# Reading an antibody interface with 4a-hydroxytetrahydrobiopterin dehydratase

An asparagine sits where a surface loop runs into a helix in 4a-hydroxytetrahydrobiopterin dehydratase from Salinisphaeraceae. This enzyme is our target, and the binder is an antibody Fv placed over that junction. All structures and outcomes here are model predictions, and none is an experimental measurement.

Target sequence: MTDLHEKQCQSCSADTPALNSGTVASYKAELSNRWTVVNDDTCLEGTFKFKDYYRTQAFVNAVAFIAHREDHHPDISFGYNKATIHLTTHAINALSDNDFICAAKIDRLLD

Starting design: VH: QVQLVQSGAEVKKPGASVKVSCKASGYTFTEYDIHWVRQAPGQGLEWMGYIDPKNGRTKYNEKFKGKATMTSDTSASTAYMELSSLRSDDTAVYYCARGNIELFAFDYWGQGTTVTVSS VL: DIVMTQSPSTLSASVGDRVTITCKASQSVNKMLAWYQQKPGKAPKLLISDASKLQSGVPSRFSGSGSGTEFTLTISSLQPDDFATYFCQQDKFDPITFGQGTKLEIK

Numbering runs sequentially along each chain, without an antibody scheme. Binder residues carry VH or VL, and all others belong to the target.

Initially, VL CDR3 lies along target P17 to N20 and reaches T23 and D97. VL CDR1 meets T23 and Y27, while VH touches S21 and G22. Each variant is built on and compared with the reference, the best design so far.

## VL F93->R

VL F93 rests against target P17 and L19. Modelled with the target, the arginine variant is seemingly a far weaker binder. No reliable pose emerges, but a charged, flexible side chain is probably a poor substitute for a ring on this nonpolar patch.

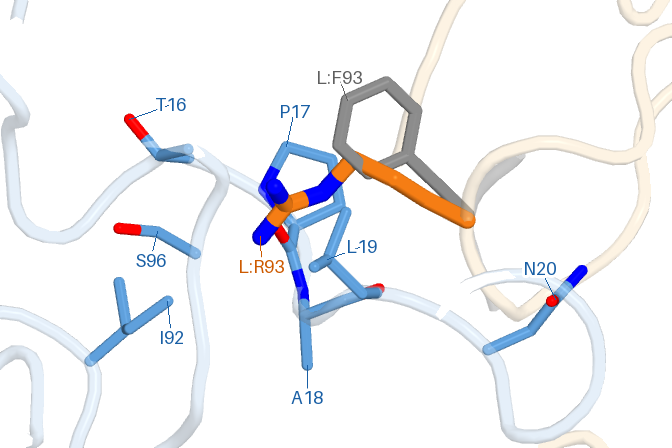
VL F93->R overlaid on the reference pose near target P17 and L19, with the old side chain gray, the new one orange and target residues blue. Dashes in these pictures mark polar contacts in a single prediction; the text counts only contacts that most of the models share.

## VH I101->L and VL F93->I

VH I101 touches target G22, and VL F93 covers P17 and L19. With leucine and isoleucine in their places, predicted binding drops sharply. The model cannot place this Fv with confidence. Both replacements are hydrophobic, which suggests that shape matters, though either could be responsible.

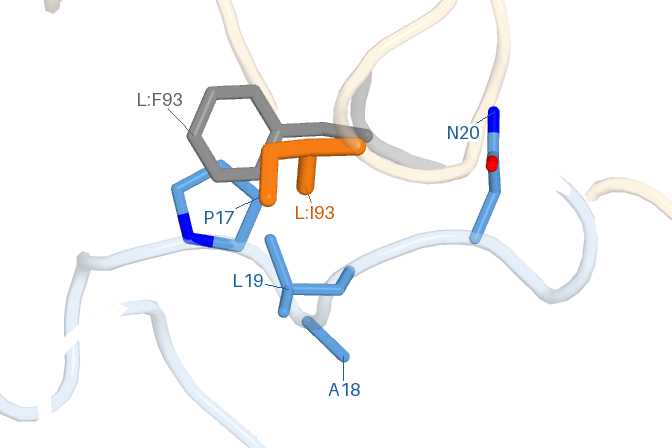
VL F93->I overlaid on the reference pose beside target P17 to N20.

## VL Q27->L and VL F93->S

VL Q27 only grazes target D15, T16 and P17, while VL F93 lies on P17 and L19. This variant behaves in the model as a severely compromised binder, with no dependable pose. Serine may leave the nonpolar patch uncovered, although its effect cannot be separated from the leucine's.

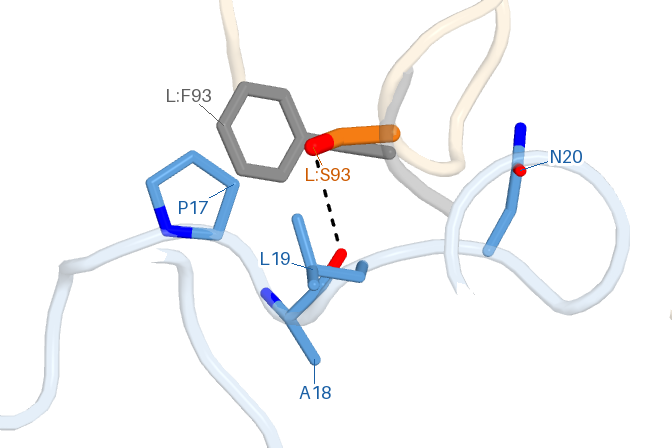
VL F93->S with target P17, A18, L19 and N20.

## VH F104->I and VL K92->E

VH F104 skims target G22, T23 and S26. VL K92 lies against L19, hydrogen-bonds through its backbone to N20 and T23, and forms a salt bridge with D97. As modelled, the variant appears a much weaker binder. Its placement is uncertain, but repulsion between glutamate and D97 is a plausible contributor.

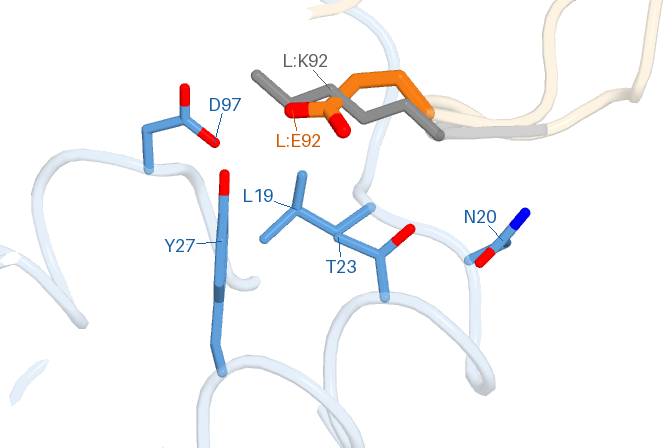
VL K92->E superposed on the reference pose near target L19 and D97.

## VL K92->E and VL I96->V

VL K92 pairs with target D97, and VL I96 brushes N20. Binding falls steeply, per the model, and the new contacts cannot be trusted. Glutamate has now fared badly alongside different mutations, which casts suspicion on it without isolating it.

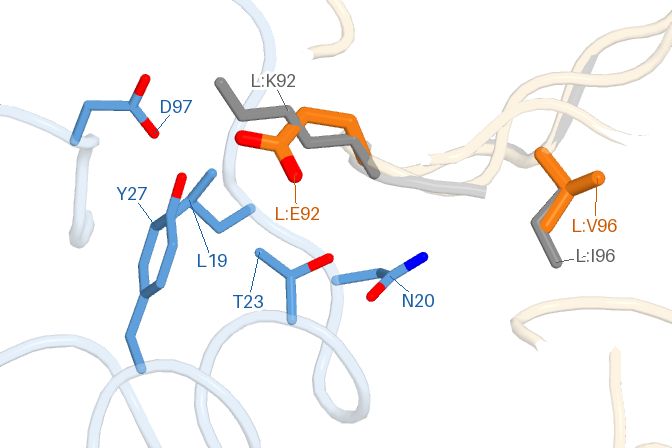
VL K92->E and VL I96->V overlaid on the reference pose near target N20 and D97.

## VL K92->T

Here VL K92, which reaches target L19 and D97, changes alone. The variant is predicted to be a badly compromised binder and has no settled pose. Threonine adds no negative charge, so repulsion cannot be the whole story at this position. Its short, branched side chain probably lacks the necessary reach.

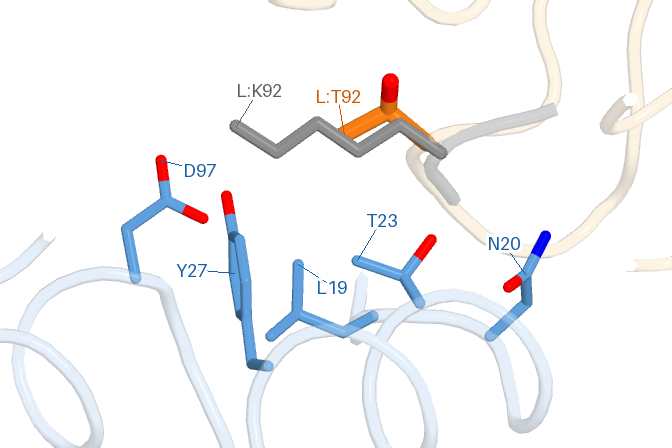
VL K92->T superposed on the reference pose with target L19, T23 and D97.

## VL N30->G and VL F93->V

VL N30 hydrogen-bonds to target Y27, and VL F93 sits on P17 and L19. The modelled variant looks a far weaker binder, and its position is unresolved. Glycine removes a hydrogen-bonding side chain and valine offers less surface than phenylalanine, so both may contribute.

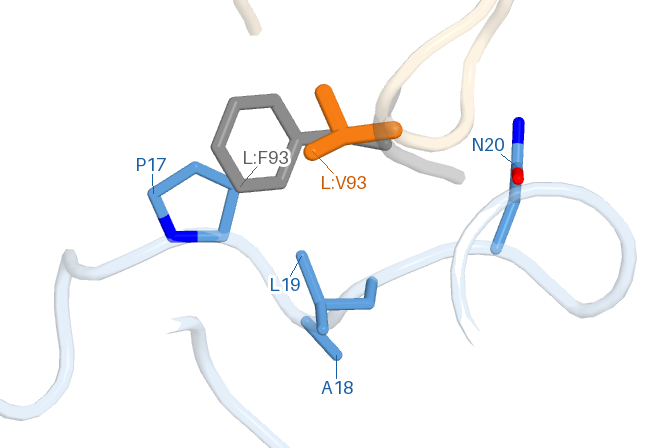
VL F93->V beside target P17 to N20.

## VL K92->H and VL D94->H

VL K92 bridges to target D97, while VL D94 pairs backbone to backbone with A18 and leans on N20. With histidine at both positions, computed binding drops heavily. There is no trustworthy pose to inspect, though the mutations could disturb how this loop lines up with the target backbone. The starting design remains the reference.

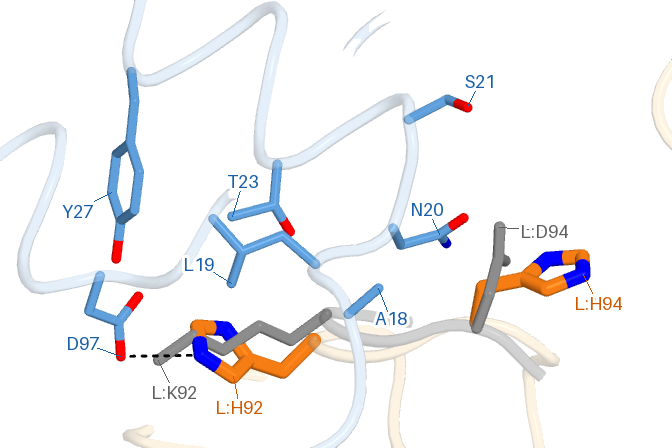
VL K92->H and VL D94->H with target A18, N20 and D97.

## VL M32->Q

VL M32 rests against target T23. In the model, the glutamine variant behaves as a greatly improved binder and becomes the reference.

VL Q32 hydrogen-bonds to T23. Elsewhere, VH F104 settles against S26 and VL Q27 against P17. Glutamine is about as long as methionine, but its amide is a better partner for a threonine hydroxyl, and that match may help seat the whole Fv.

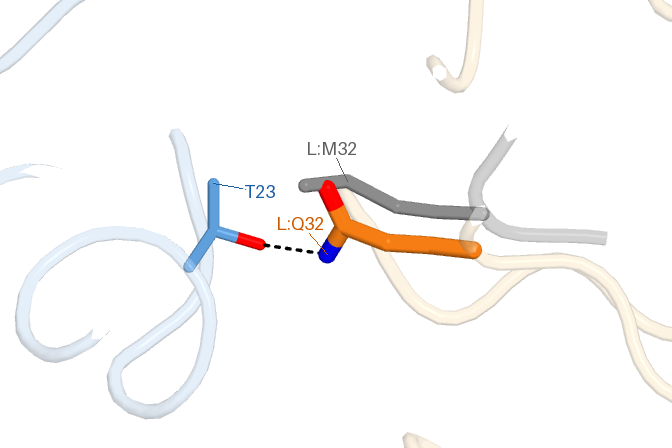
VL M32->Q beside target T23.

## VH R57->Y and VL K92->H

In this reference, VH R57 forms a salt bridge with target D40, as VL K92 does with D97. Modelled in complex, the variant is seemingly a weaker binder.

VH Y57 finds no lasting contact. VL H92 keeps the backbone bonds, lies against L19, T23 and Y27, and hydrogen-bonds to D97, while VL N30 gains a hydrogen bond to target K7. These contacts apparently do not make up for the lost salt bridges.

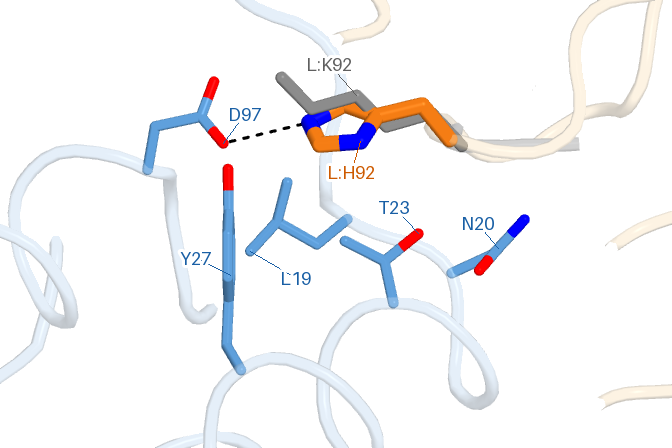
VL K92->H among target L19, T23, Y27 and D97.

## VL K92->H and VL D94->E

VL K92 pairs with target D97, and VL D94 contacts A18 and N20. With both mutated, predicted binding falls sharply.

Histidine again trades the salt bridge for a hydrogen bond. VL E94 keeps the backbone bond to A18 but no longer rests on N20, and VL Q27 leaves P17. Glutamate preserves aspartate's charge, so its extra length may be a poor fit, although it is not tested alone.

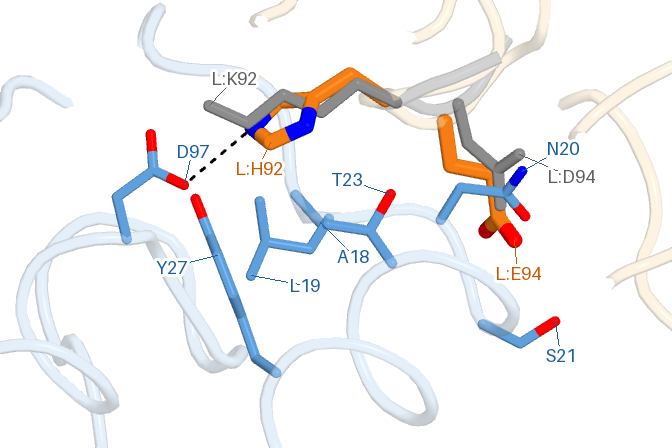
VL K92->H and VL D94->E near target A18, N20 and D97.

## VH R57->K and VL I96->D

VH R57 bridges to target D40, whereas VL I96 scarcely reaches N20. The variant behaves as an improved binder in the model, and both mutations join VL Q32 in the reference.

VL D96 now hydrogen-bonds to N20. VH K57 only grazes D41, and VL Q27 loses its packing against P17. Giving the asparagine a polar partner is a plausible source of the gain, but the result belongs to the pair.

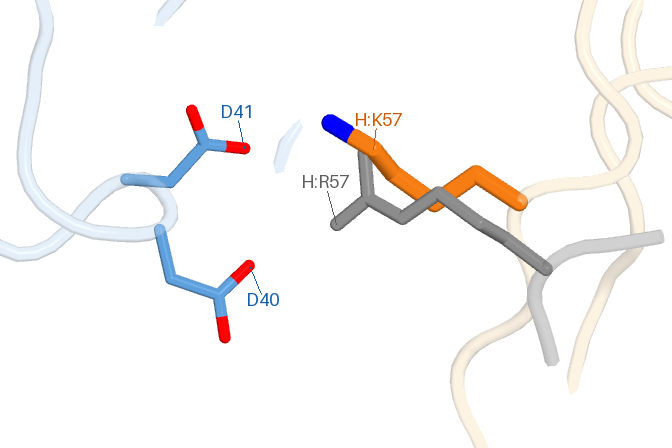
VH R57->K with target D40 and D41.

## VH D33->N and VL F93->I

VH D33 has no stable contact with the target, while VL F93 covers P17 and L19. The modelled variant appears a much weaker binder.

VH N33 likewise stays out of contact. VL I93 touches P17, A18 and L19, and P17 regains VL Q27 but loses the framework residue VL I2. These contacts do not readily explain so large a loss. A flat ring may fit better than a branched chain, or the VH mutation may act indirectly.

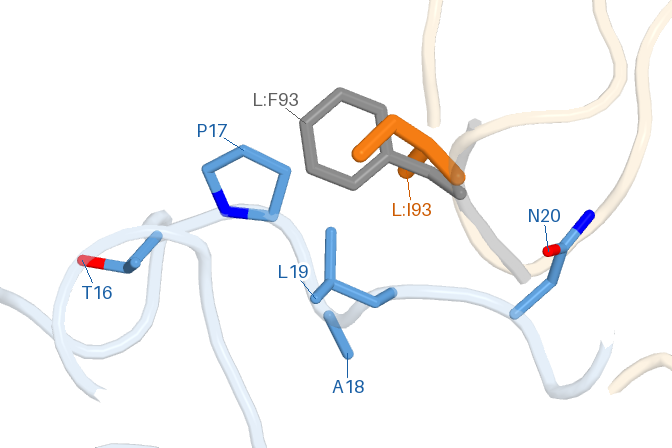
VL F93->I alongside target T16 to N20.

## VL Q32->M

VL Q32 hydrogen-bonds to target T23, and this mutation restores the starting methionine. Binding drops, per the model, so glutamine stays. VL M32 lies against T23 and Y27 but makes no hydrogen bond. The exchange has now been isolated in both directions, supporting the inference that a polar bond is worth more here than nonpolar packing.

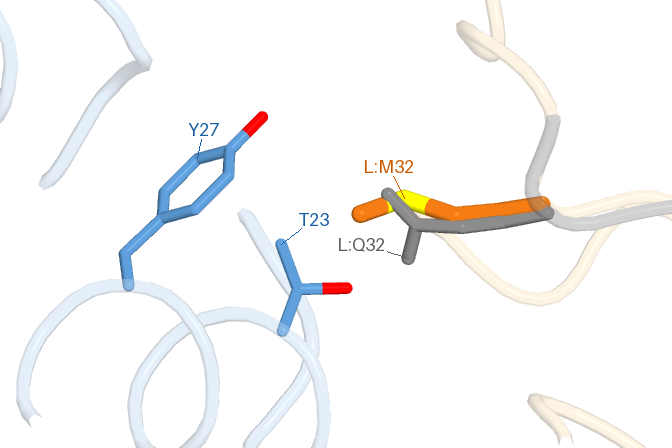
VL Q32->M with target T23 and Y27.

## VH I101->K and VL D91->G

VH I101 touches target G22. VL D91 bonds to N20 and T23 through its backbone, and to N20 through its side chain. The variant is predicted to be an improved binder, and both mutations pass into the reference.

VH K101 stretches across S21 and G22, and VL G91 keeps the backbone bonds. VH F104 gains packing against G22 and VL Q27 against P17, while VH Y50 loses its hydrogen bond to S21. Lysine may cover the start of the helix better, and glycine may ease crowding of negative charge near VL D96. Neither effect is isolated.

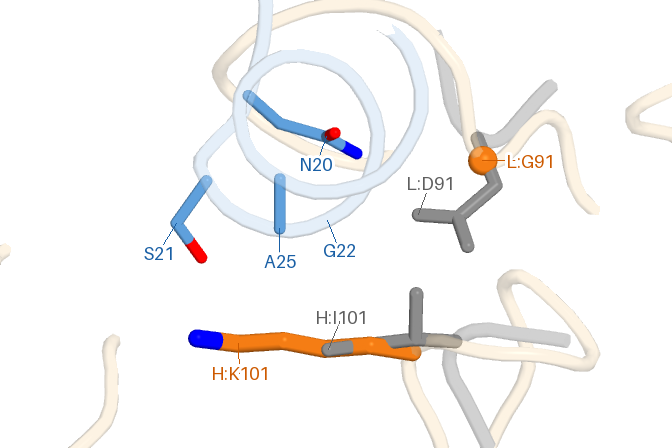
VL D91->G and VH I101->K with target N20, S21, G22 and A25.

## VL Q27->F and VL K92->Y

VL Q27 rests on target P17, and VL K92 runs past L19 to D97. Modelled in complex, the variant is seemingly little different as a binder, so the reference stands.

VL F27 still meets P17. VL Y92 preserves the backbone bonds, lies against L19, T23 and D97, and hydrogen-bonds to target Y27 and D97. In this pairing at least, a long side chain with a hydroxyl tip seems able to stand in for a positive charge.

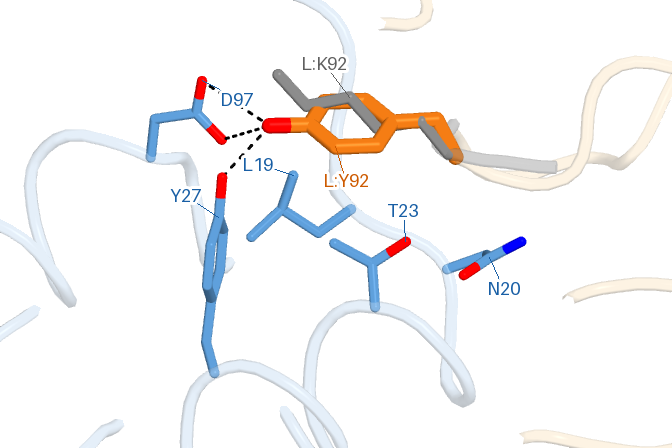
VL K92->Y among target L19, T23, Y27 and D97.

## VL K31->R and VL K92->D

VL K31 makes no persistent target contact, while VL K92 holds the salt bridge to D97. With these mutations, predicted binding plunges and no credible pose remains. Aspartate is both short and acidic, which fits the earlier threonine and glutamate results, though the arginine may also play a part.

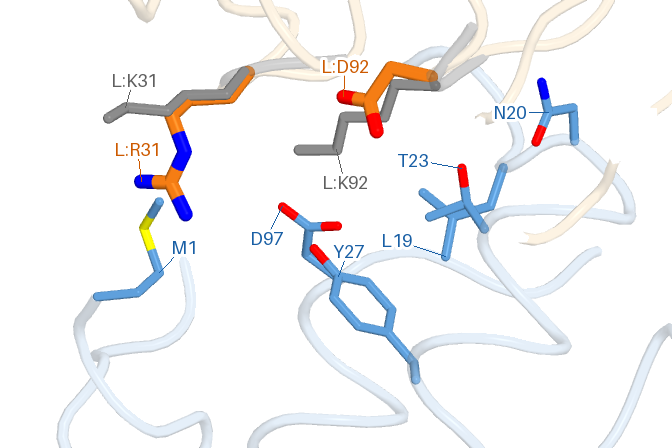
VL K92->D and VL K31->R overlaid on the reference pose with target M1, L19, Y27 and D97.

## What this target wants from a binder

The best design of the series carries VH R57->K, VH I101->K, VL M32->Q, VL D91->G and VL I96->D. It is predicted to bind far better than the start, with a confidently modelled interface.

Final design: VH: QVQLVQSGAEVKKPGASVKVSCKASGYTFTEYDIHWVRQAPGQGLEWMGYIDPKNGKTKYNEKFKGKATMTSDTSASTAYMELSSLRSDDTAVYYCARGNKELFAFDYWGQGTTVTVSS VL: DIVMTQSPSTLSASVGDRVTITCKASQSVNKQLAWYQQKPGKAPKLLISDASKLQSGVPSRFSGSGSGTEFTLTISSLQPDDFATYFCQQGKFDPDTFGQGTKLEIK

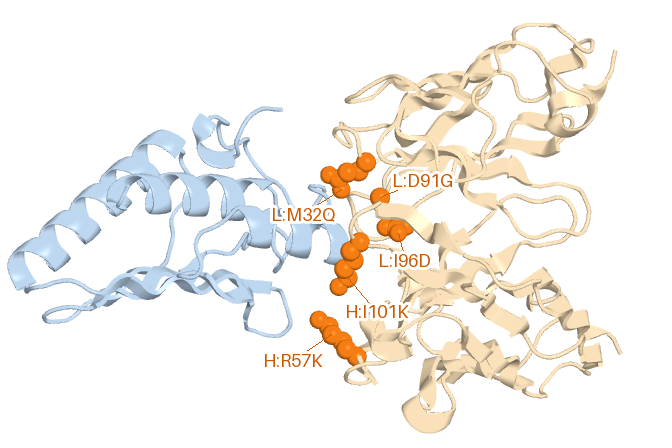
The whole final complex, with the target pale blue, the binder pale orange and side chains that differ from the start as orange spheres.

The predictions favor an interface centred on target N20. The backbones of VL G91 and VL K92 bond to N20 and T23, and that of VL D94 to A18. Polar partners complete this core, with VL D96 facing N20 and VL Q32 facing T23. Of the retained mutations, only the glutamine has its benefit shown in isolation.

Target P17 and L19 appear to want the aromatic ring of VL F93, with VL I2 and VL Q27 also covering P17. VL position 92 seems to need a long side chain that passes L19 and donates a hydrogen bond to D97: lysine, or perhaps tyrosine.

On the helix, VH Y50, VH K101 and VH F104 together cover S21, G22 and S26. VH K57 forms salt bridges with D40 and D41 in the final model, suggesting that a basic residue suits that edge.

The predictions argue against acidic or short side chains at VL position 92, against giving up the ring at VL position 93, and against methionine at VL position 32. More tentatively, since the evidence comes from paired mutations, they also disfavor histidine at VL position 92 and larger replacements for VL D94.